The target was a peptidase A1 domain-containing protein from Pecora, possibly a single domain of it.

Target sequence: MEEYGFEDITFDGILGLNYPNMSSSGAIPIFDKLKNEGAISEPVFAFYLSKDEQEGSVVMFGGVDHRYYKGELNWVPLIQAGDWMVHMDSISMRRKVIACSGGCEAVVDTGVSVIKGPRTLVDNIRKLIGATPWGSKHYVSCFVDLPSIIFTINGINYPVPARAYILKNYRGCYFIFEEIAVSPPIETWILGDIFLRLYFSVYDRGNDRIGLARAV

Starting nanobody, numbered sequentially along the chain: QVQLQESGGGLEQAGDSLRLSCAASGLISSNGNIGWFRQAPGKEREFVAYISLRSGYTYYTNSVKGRFTISRDNAKNTVYLQMNSLKPEDTAVYYCARVRLRYGYFDDDYYAYWGQGTQVTVSS

Co-folded model of the target and the binder:
């Protein structure tokens, strides 16, 4: 499969990003400027989002740094050029499909902090994990053993463990997926930072594809 | 601008099959998407299915999943909608259009060119 592309290619530049300042617009103007100046050798950029520290997040231009991910990149073609949107096969939990049945769309967006989906489907997940509303959040027992929610993309499973989708505050433990306010005609999930912190992402404008791998 | 022409409609009985065609007047860009929509009398036009010409992926609204198949024939520059197990609820004028997606919605400014459509009538 491989050797496709980036194993032999070093990046042309790297920029550290503070977690609160990372936005969907931050990398694009910098990338366009570097490309227009001839400063990057490949039309790609990549994000590593630090798991525990704001100081460790970076964006790479012109190539990828193998130190930020494990194994090989799994490439996923874009549904349409110019948008970081891919086909997703399913979302499952406990070996059962719970959303994206028969396929759906996933928008990969570093400017969104959580995972978002259609209201009815997010509500169904809340019910399956026993989350109950209190104020603006949906709480679960902090002692419940919850399974991974598995996102399957281009035949590859991307588990999101409970430690990534359940957070704790002064009141308790809560589920952090959010709703897209109005259900679109096409089932769509936004894969934001809680996904992208687990999975290193490469944005290949030359071949209109996204690369995904387990982040270090 | 590419012109799209729908054809293949007709009168069918419930359980029958029918294939609609969406023929393009010029080259369909491999970066585009083609969607099928339908409008029953007195109702809003609704999405049925699309195919990404770039990736080949297809998507179907829930009411047609497993019954309808969208496909393309590059040699004939045509997109098809194969409609199996027809129901009276499928009765509508069917339209095809170029579409662009934005977070699960269709960009209204992108697909302004609706043709006359093709009538599908399904009797019980």
């Amino acid at each position: 499969m491989e050797e496709y592309g980036f194993e032999d290619i070093t990046f042309d530049g790297i920029l550290g990003l503070n977690y609160p300042n990372m936005s969907s617009s931050g990398a694009i103007p910098i990338f366009d400027k570097l490309k227009n100046e001839g400063a990057i050798s490949e039309p790609v950029f990549a994000f590593y989002l630090s798991k525990d520290e704001q100081e460790g997040s970076v964006v790479m231009f012109g190539g990828v740094d193998h130190r930020y991910y494990k194994g090989e990149l799994n490439w996923v073609p874009l549904i349409q050029a110019g948008d970081w949107m891919v086909h997703m096969d399913s979302i499952s939990m406990r070996r059962k499909v719970i959303a994206c049945s028969g396929g759906c769309e996933a928008v990969v967006d570093t400017g969104v902090s959580v995972i978002k989906g259609p209201r009815t489907l997010v509500d169904n997940i809340r019910k399956l994990i026993g989350a109950t509303p209190w104020g603006s959040k949906h709480y679960v027992s902090c002692f419940v053993d919850l399974p991974s929610i598995i996102f399957t993309i281009n035949g590859i499973n991307y588990p999101v463990p409970a430690r990534a989708y359940i957070l704790k505050n002064y009141r308790g433990c809560y589920f952090i997926f959010e709703e897209i306010a109005v259900s679109p005609p096409i089932e769509t999930w936004i894969l934001g930072d809680i996904f992208l912190r687990l999975y290193f992402s490469v944005y290949d404008r030359g071949n209109d594809r996204i690369g995904l791998a387990r982040a270090v | 601008q590419v012109q799209l022409q729908e054809s293949g409609g007709g009168l069918e009985q419930a359980g029958d099959s029918l294939r609609l065609s969406c023929a393009a007047s010029g080259l369909i860009s491999s970066n585009g998407n083609i969607g099928w929509f339908r409008q029953a009398p007195g109702k809003e036009r609704e999405f049925v299915a699309y195919i990404s010409l770039r990736s080949g992926y297809t998507y179907y609204t829930n009411s047609v999943k497993g019954r309808f198949t969208i496909s393309r024939d590059n040699a004939k520059n045509t997109v098809y909608l194969q409609m199996n197990s027809l129901k009276p609820e499928d009765t509508a004028v069917y339209y095809c259009a170029r579409v662009r997606l934005r977070y699960g919605y269709f960009d209204d400014d992108y697909y302004a060119y609706w043709g006359q459509g093709t009538q599908v009538t399904v009797s019980s």

All structures here were computed, and every judgement about binding rests on calculation rather than experiment.

The first step, Y111→D in CDR3, left the binder's predicted hold on the target tighter. Neither side chain made a lasting contact with the target, so the interface offered no explanation. D111 was carried forward.

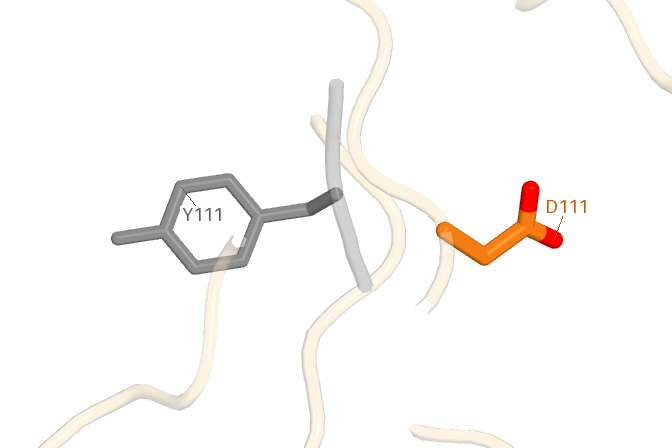
Y111→D, with no target residue near enough to draw; close-ups show old side chains in gray, new ones in orange and target residues in blue. Each close-up shows one of several predicted models, with close polar atoms joined by dashes; the discussion ignores those that don't recur across predictions.

G104→V brought a large loss in predicted complex formation and was dropped. The backbone of this CDR3 glycine had hydrogen-bonded to target I186 and T188, whereas the variant could not be placed reliably. A branched side chain probably prevented the close approach or backbone shape that glycine allowed.

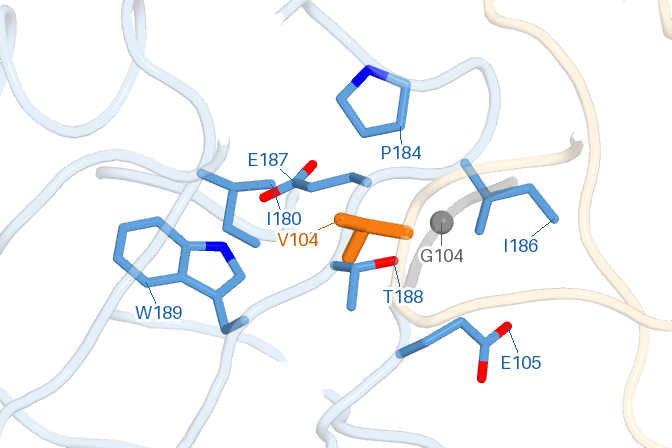
G104→V, overlaid on the parent pose, among target E105, I186 and T188.

After Y57→F, R100→Q and Y103→W together, the modelled interface was less stable, and the set was rejected. In CDR2, F57 still lay against target H87 but no longer against P77. Q100 rested on target Q80, giving up the arginine's salt bridge to D83 and hydrogen bond to the A81 backbone. W103 kept the packing on target V107 and I190 but lost the hydrogen bond to D109. Losing polar partners for these aspartates may have mattered, though no change was isolated.

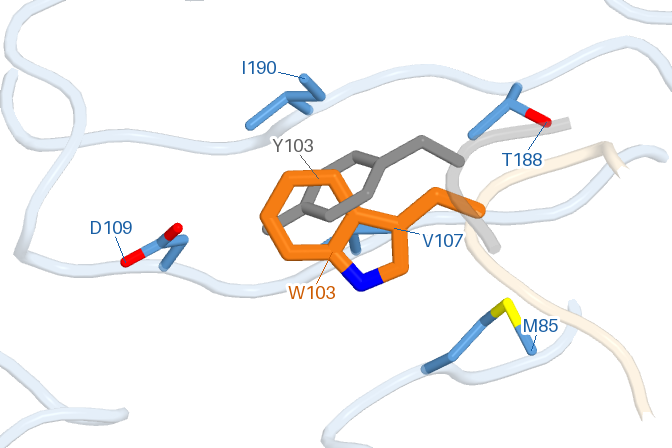
Y103→W beside target V107, D109 and I190.

L101→S left the predicted hold far looser, with no dependable pose, and was discarded. The CDR3 leucine had nestled against target Q80, M85 and I186 while its backbone bonded to Q80. Serine was probably too small and polar to fill that space.

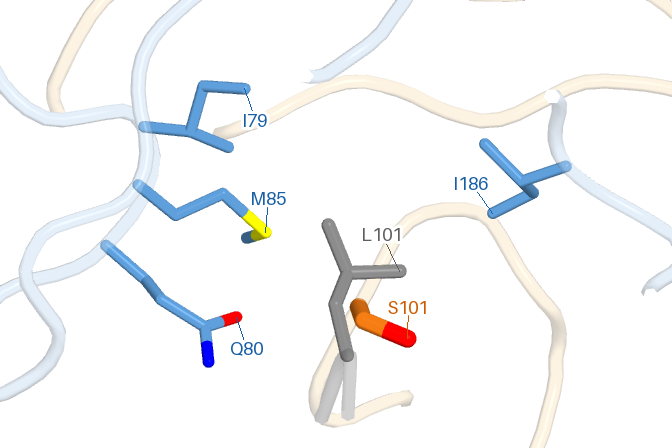
L101→S, overlaid on the parent pose, near target Q80, M85 and I186.

L101→T made essentially no difference to predicted complex formation, so the parent sequence stayed. Threonine preserved the backbone bond to target Q80 and the packing on I186, and added a hydrogen bond to E105. Binder R102 also gained a salt bridge to target D83. The contrast with serine suggested that threonine's extra methyl group supplied enough nonpolar bulk.

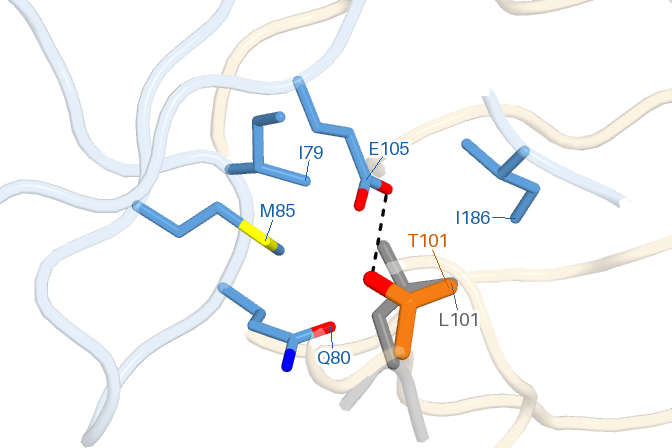
L101→T near target Q80, M85, E105 and I186.

With Y59→G, the modelled interface became less stable, and the tyrosine was retained. Its CDR2 side chain had covered target C104 and I186 and hydrogen-bonded to the E187 backbone, none of which glycine replaced. New links from binder S55 to target I79 and from binder R102 to target D83 apparently did not compensate.

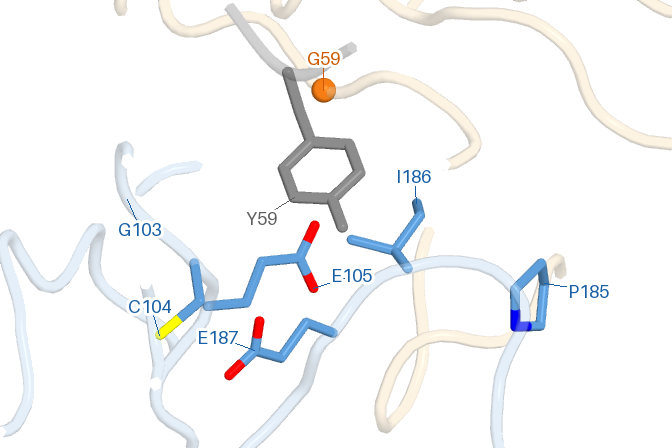
Y59→G near target C104, I186 and E187.

S52→L tightened the predicted hold and entered the parent sequence. The CDR2 serine had hydrogen-bonded to the backbone of target I79, while leucine packed against that residue, plausibly a better match for its aliphatic side chain. Binder N33 switched its hydrogen bond from target Q80 to the I79 backbone, and binder Y59 switched from target E187 to H87. Binder Y50 lost its bond to target E105. The gain may have reflected this whole rearrangement.

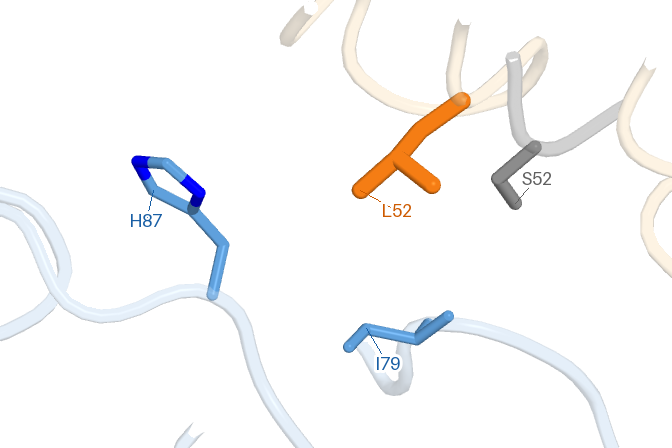
S52→L beside target I79 and H87.

Combining N31→Y, Y59→E and Y105→N caused a large loss in predicted complex formation, and none was kept. In CDR1, N31 had only grazed the target. Y59 had engaged target H87, C104 and I186, and Y105 in CDR3 had rested on target P184 and P185. Removing both rings was a plausible cause, but no reliable pose emerged and the changes could not be separated.

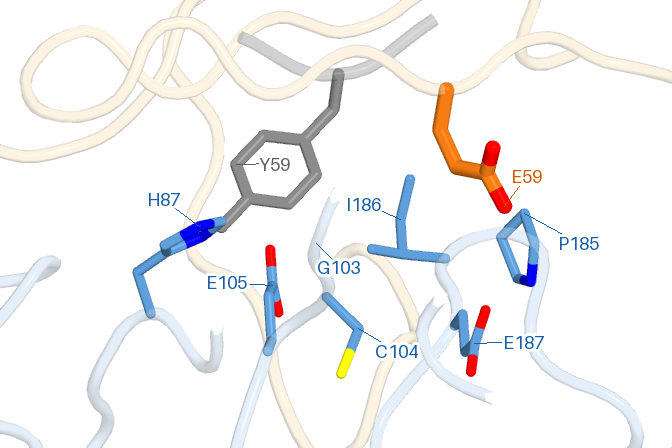
Y59→E near target H87, C104 and I186.

After Y59→F, the modelled interface was far less stable, and the change was rejected. The ring still met target H87, C104 and I186, but without a hydroxyl it could not hydrogen-bond to H87. In CDR3, binder R102 and Y103 also came away from target M85. The hydroxyl seemed important, although the contacts did not fully explain why this cost more than glycine had in an earlier parent sequence.

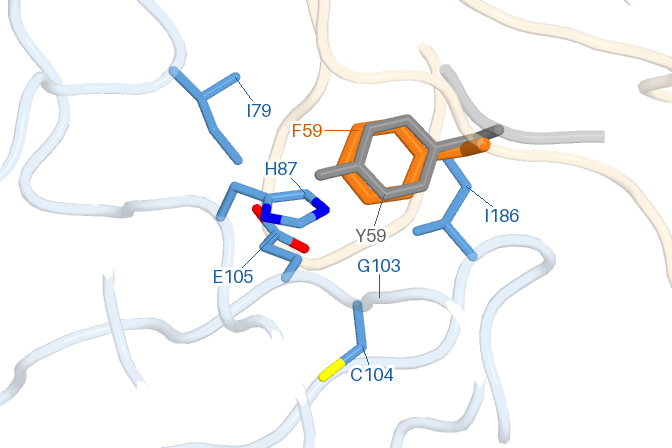
Y59→F near target H87, C104 and I186.

Y50→D loosened the predicted hold greatly, leaving no trustworthy pose, and was dropped. In the parent sequence this CDR2 tyrosine merely brushed target Q80, too little to explain the outcome. The ring may have supported neighbouring loops, or an acid may have been unwelcome on an already acidic target.

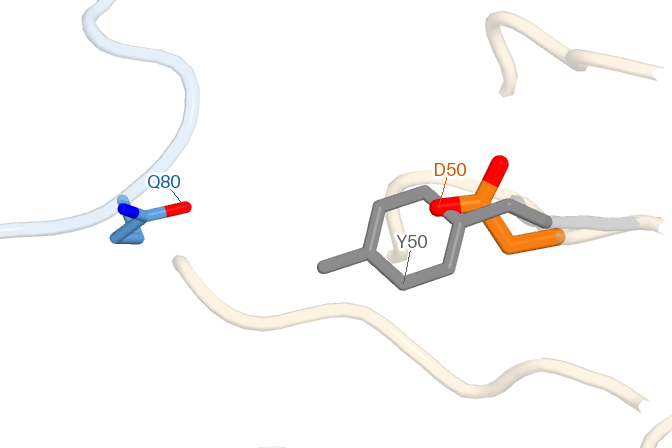
Y50→D, overlaid on the parent pose, near target Q80.

Together, R100→N, R102→N and Y105→F produced a large predicted loss in complex formation and were discarded. Both arginines had formed salt bridges with target D83, and Y105 had lain on target P184 and P185. The variant had no reliable pose. Removing the positive charge around D83 was a likely cause, though not an isolated one.

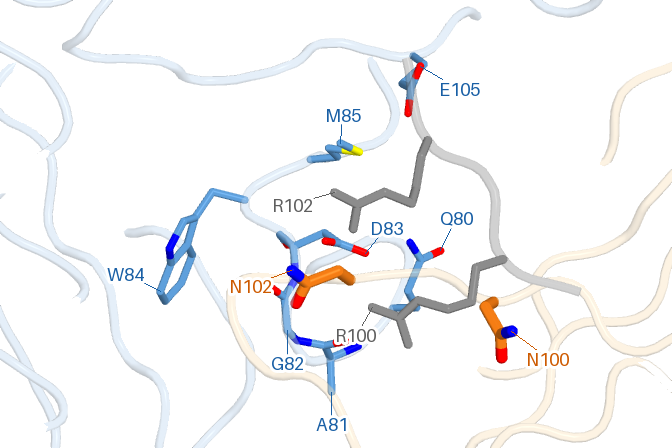
R100→N and R102→N, overlaid on the parent pose, near target Q80, D83 and M85.

With Y105→K, the modelled interface was much less stable, so the parent sequence stood. Lysine left target P184 and P185 for A181 and V182. The binder shifted, and its framework residue F47 lost contact with target I186. A flexible, charged chain was probably a poor substitute for a flat ring against prolines.

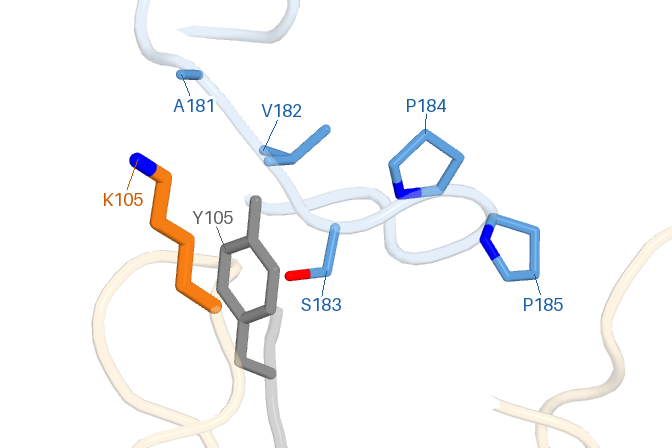
Y105→K beside the target loop from A181 to P185.

Y103→R, Y105→W and D108→E together tightened the predicted hold, and all were carried forward. R103 turned the hydrogen bond with target D109 into a salt bridge and kept the packing on V107, while giving up M85 and I190. The broader ring of W105 covered target V182 and S183 as well as P184 and P185, and binder F106 gained contact with P185. Position 108 had no lasting contact before or after. Charge pairing and wider coverage were both plausible contributors, but neither was tested alone.

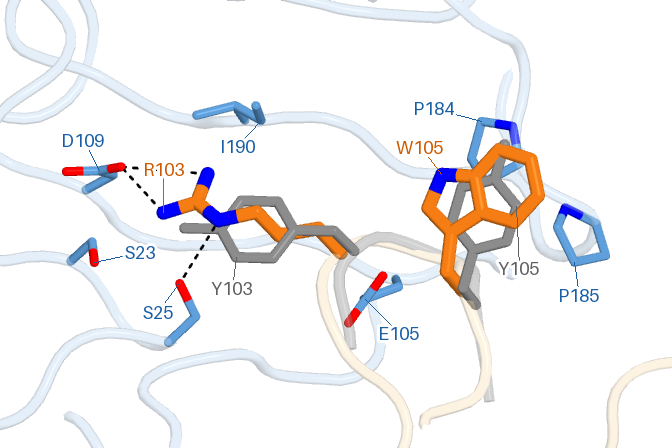
Y103→R and Y105→W near target D109, P184 and P185.

N33→V, R103→Y and W105→Y brought a large loss in predicted complex formation and were rejected. The reversions removed the salt bridge to target D109 and shrank the loop coverage to P184 and P185. In CDR1, valine could not reproduce the asparagine's hydrogen bond to the target I79 backbone, and binder Y59 lost hold of target H87. Any of these could have contributed.

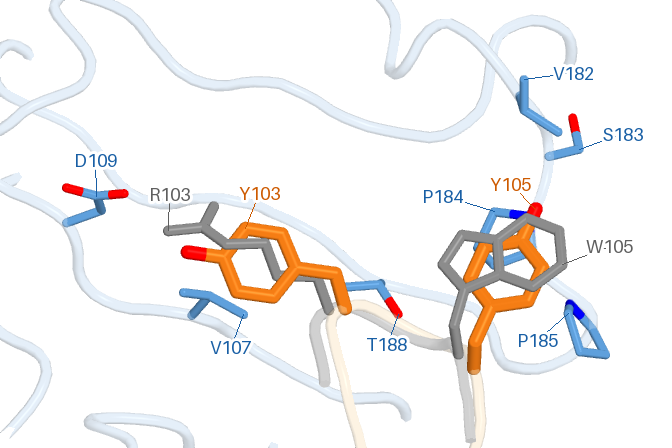
R103→Y and W105→Y near target D109 and V182 to P185.

After F106→G, the modelled interface was far less stable, with no credible pose, and the phenylalanine stayed. Its ring had packed against target P185 and I186. Glycine presumably left that hydrophobic surface uncovered and made CDR3 floppier.

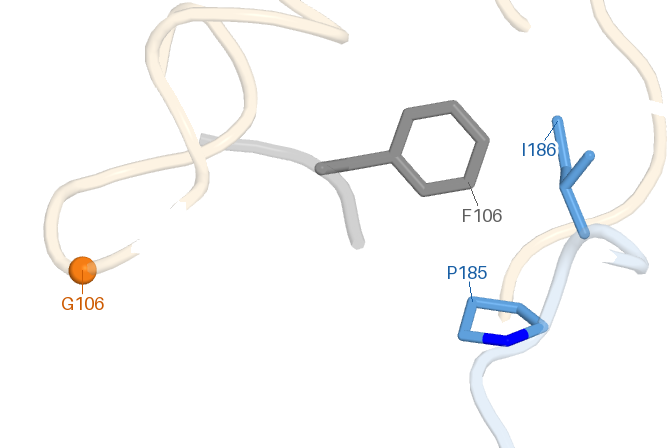
F106→G, overlaid on the parent pose, beside target P185 and I186.

R103→E left the predicted hold far looser and was discarded. Arginine had paired with target D109 and leaned on V107, whereas the variant could not be placed with confidence. Since neutral tyrosine had been tolerated here, repulsion between the two acids was the likely explanation.

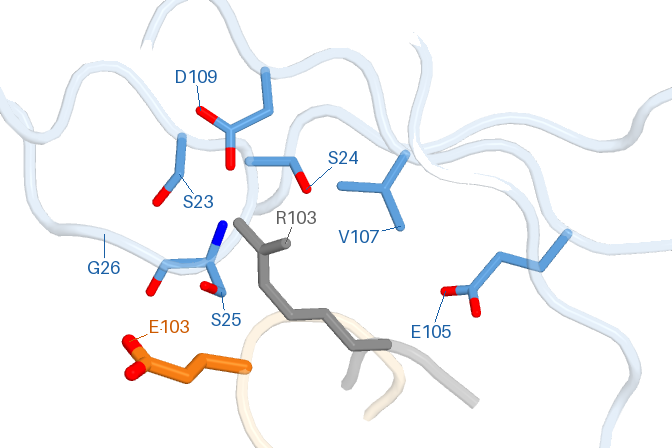
R103→E, overlaid on the parent pose, near target E105, V107 and D109.

The best design carried S52→L, Y103→R, Y105→W, D108→E and Y111→D. It was predicted to bind far better than the starting nanobody, with a confidently modelled interface.

Final sequence: QVQLQESGGGLEQAGDSLRLSCAASGLISSNGNIGWFRQAPGKEREFVAYILLRSGYTYYTNSVKGRFTISRDNAKNTVYLQMNSLKPEDTAVYYCARVRLRRGWFDEDYDAYWGQGTQVTVSS

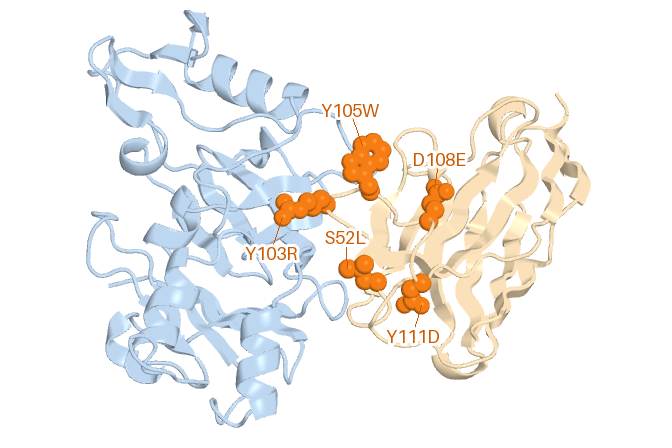
The whole final complex, with the target pale blue, the binder pale orange and side chains that differ from the start as orange spheres.

For this target, the predictions favored a CDR3 that matched acidic patches with positive charge and covered a proline-rich loop with rings. Binder R100 and R102 paired with target D83, and R103 with target D109. Aromatics at binder 105 and 106 covered target V182 to I186, glycine at 104 allowed close backbone bonding, and 101 needed some nonpolar bulk, from leucine or threonine. In CDR2, the predictions favored leucine at 52 against target I79, tyrosine at 50, and tyrosine at 59 with its hydroxyl available to target H87. They argued against acids at binder 50 or 103, valine at 104, serine at 101, lysine at 105, and removing either the ring at 106 or the hydroxyl at 59.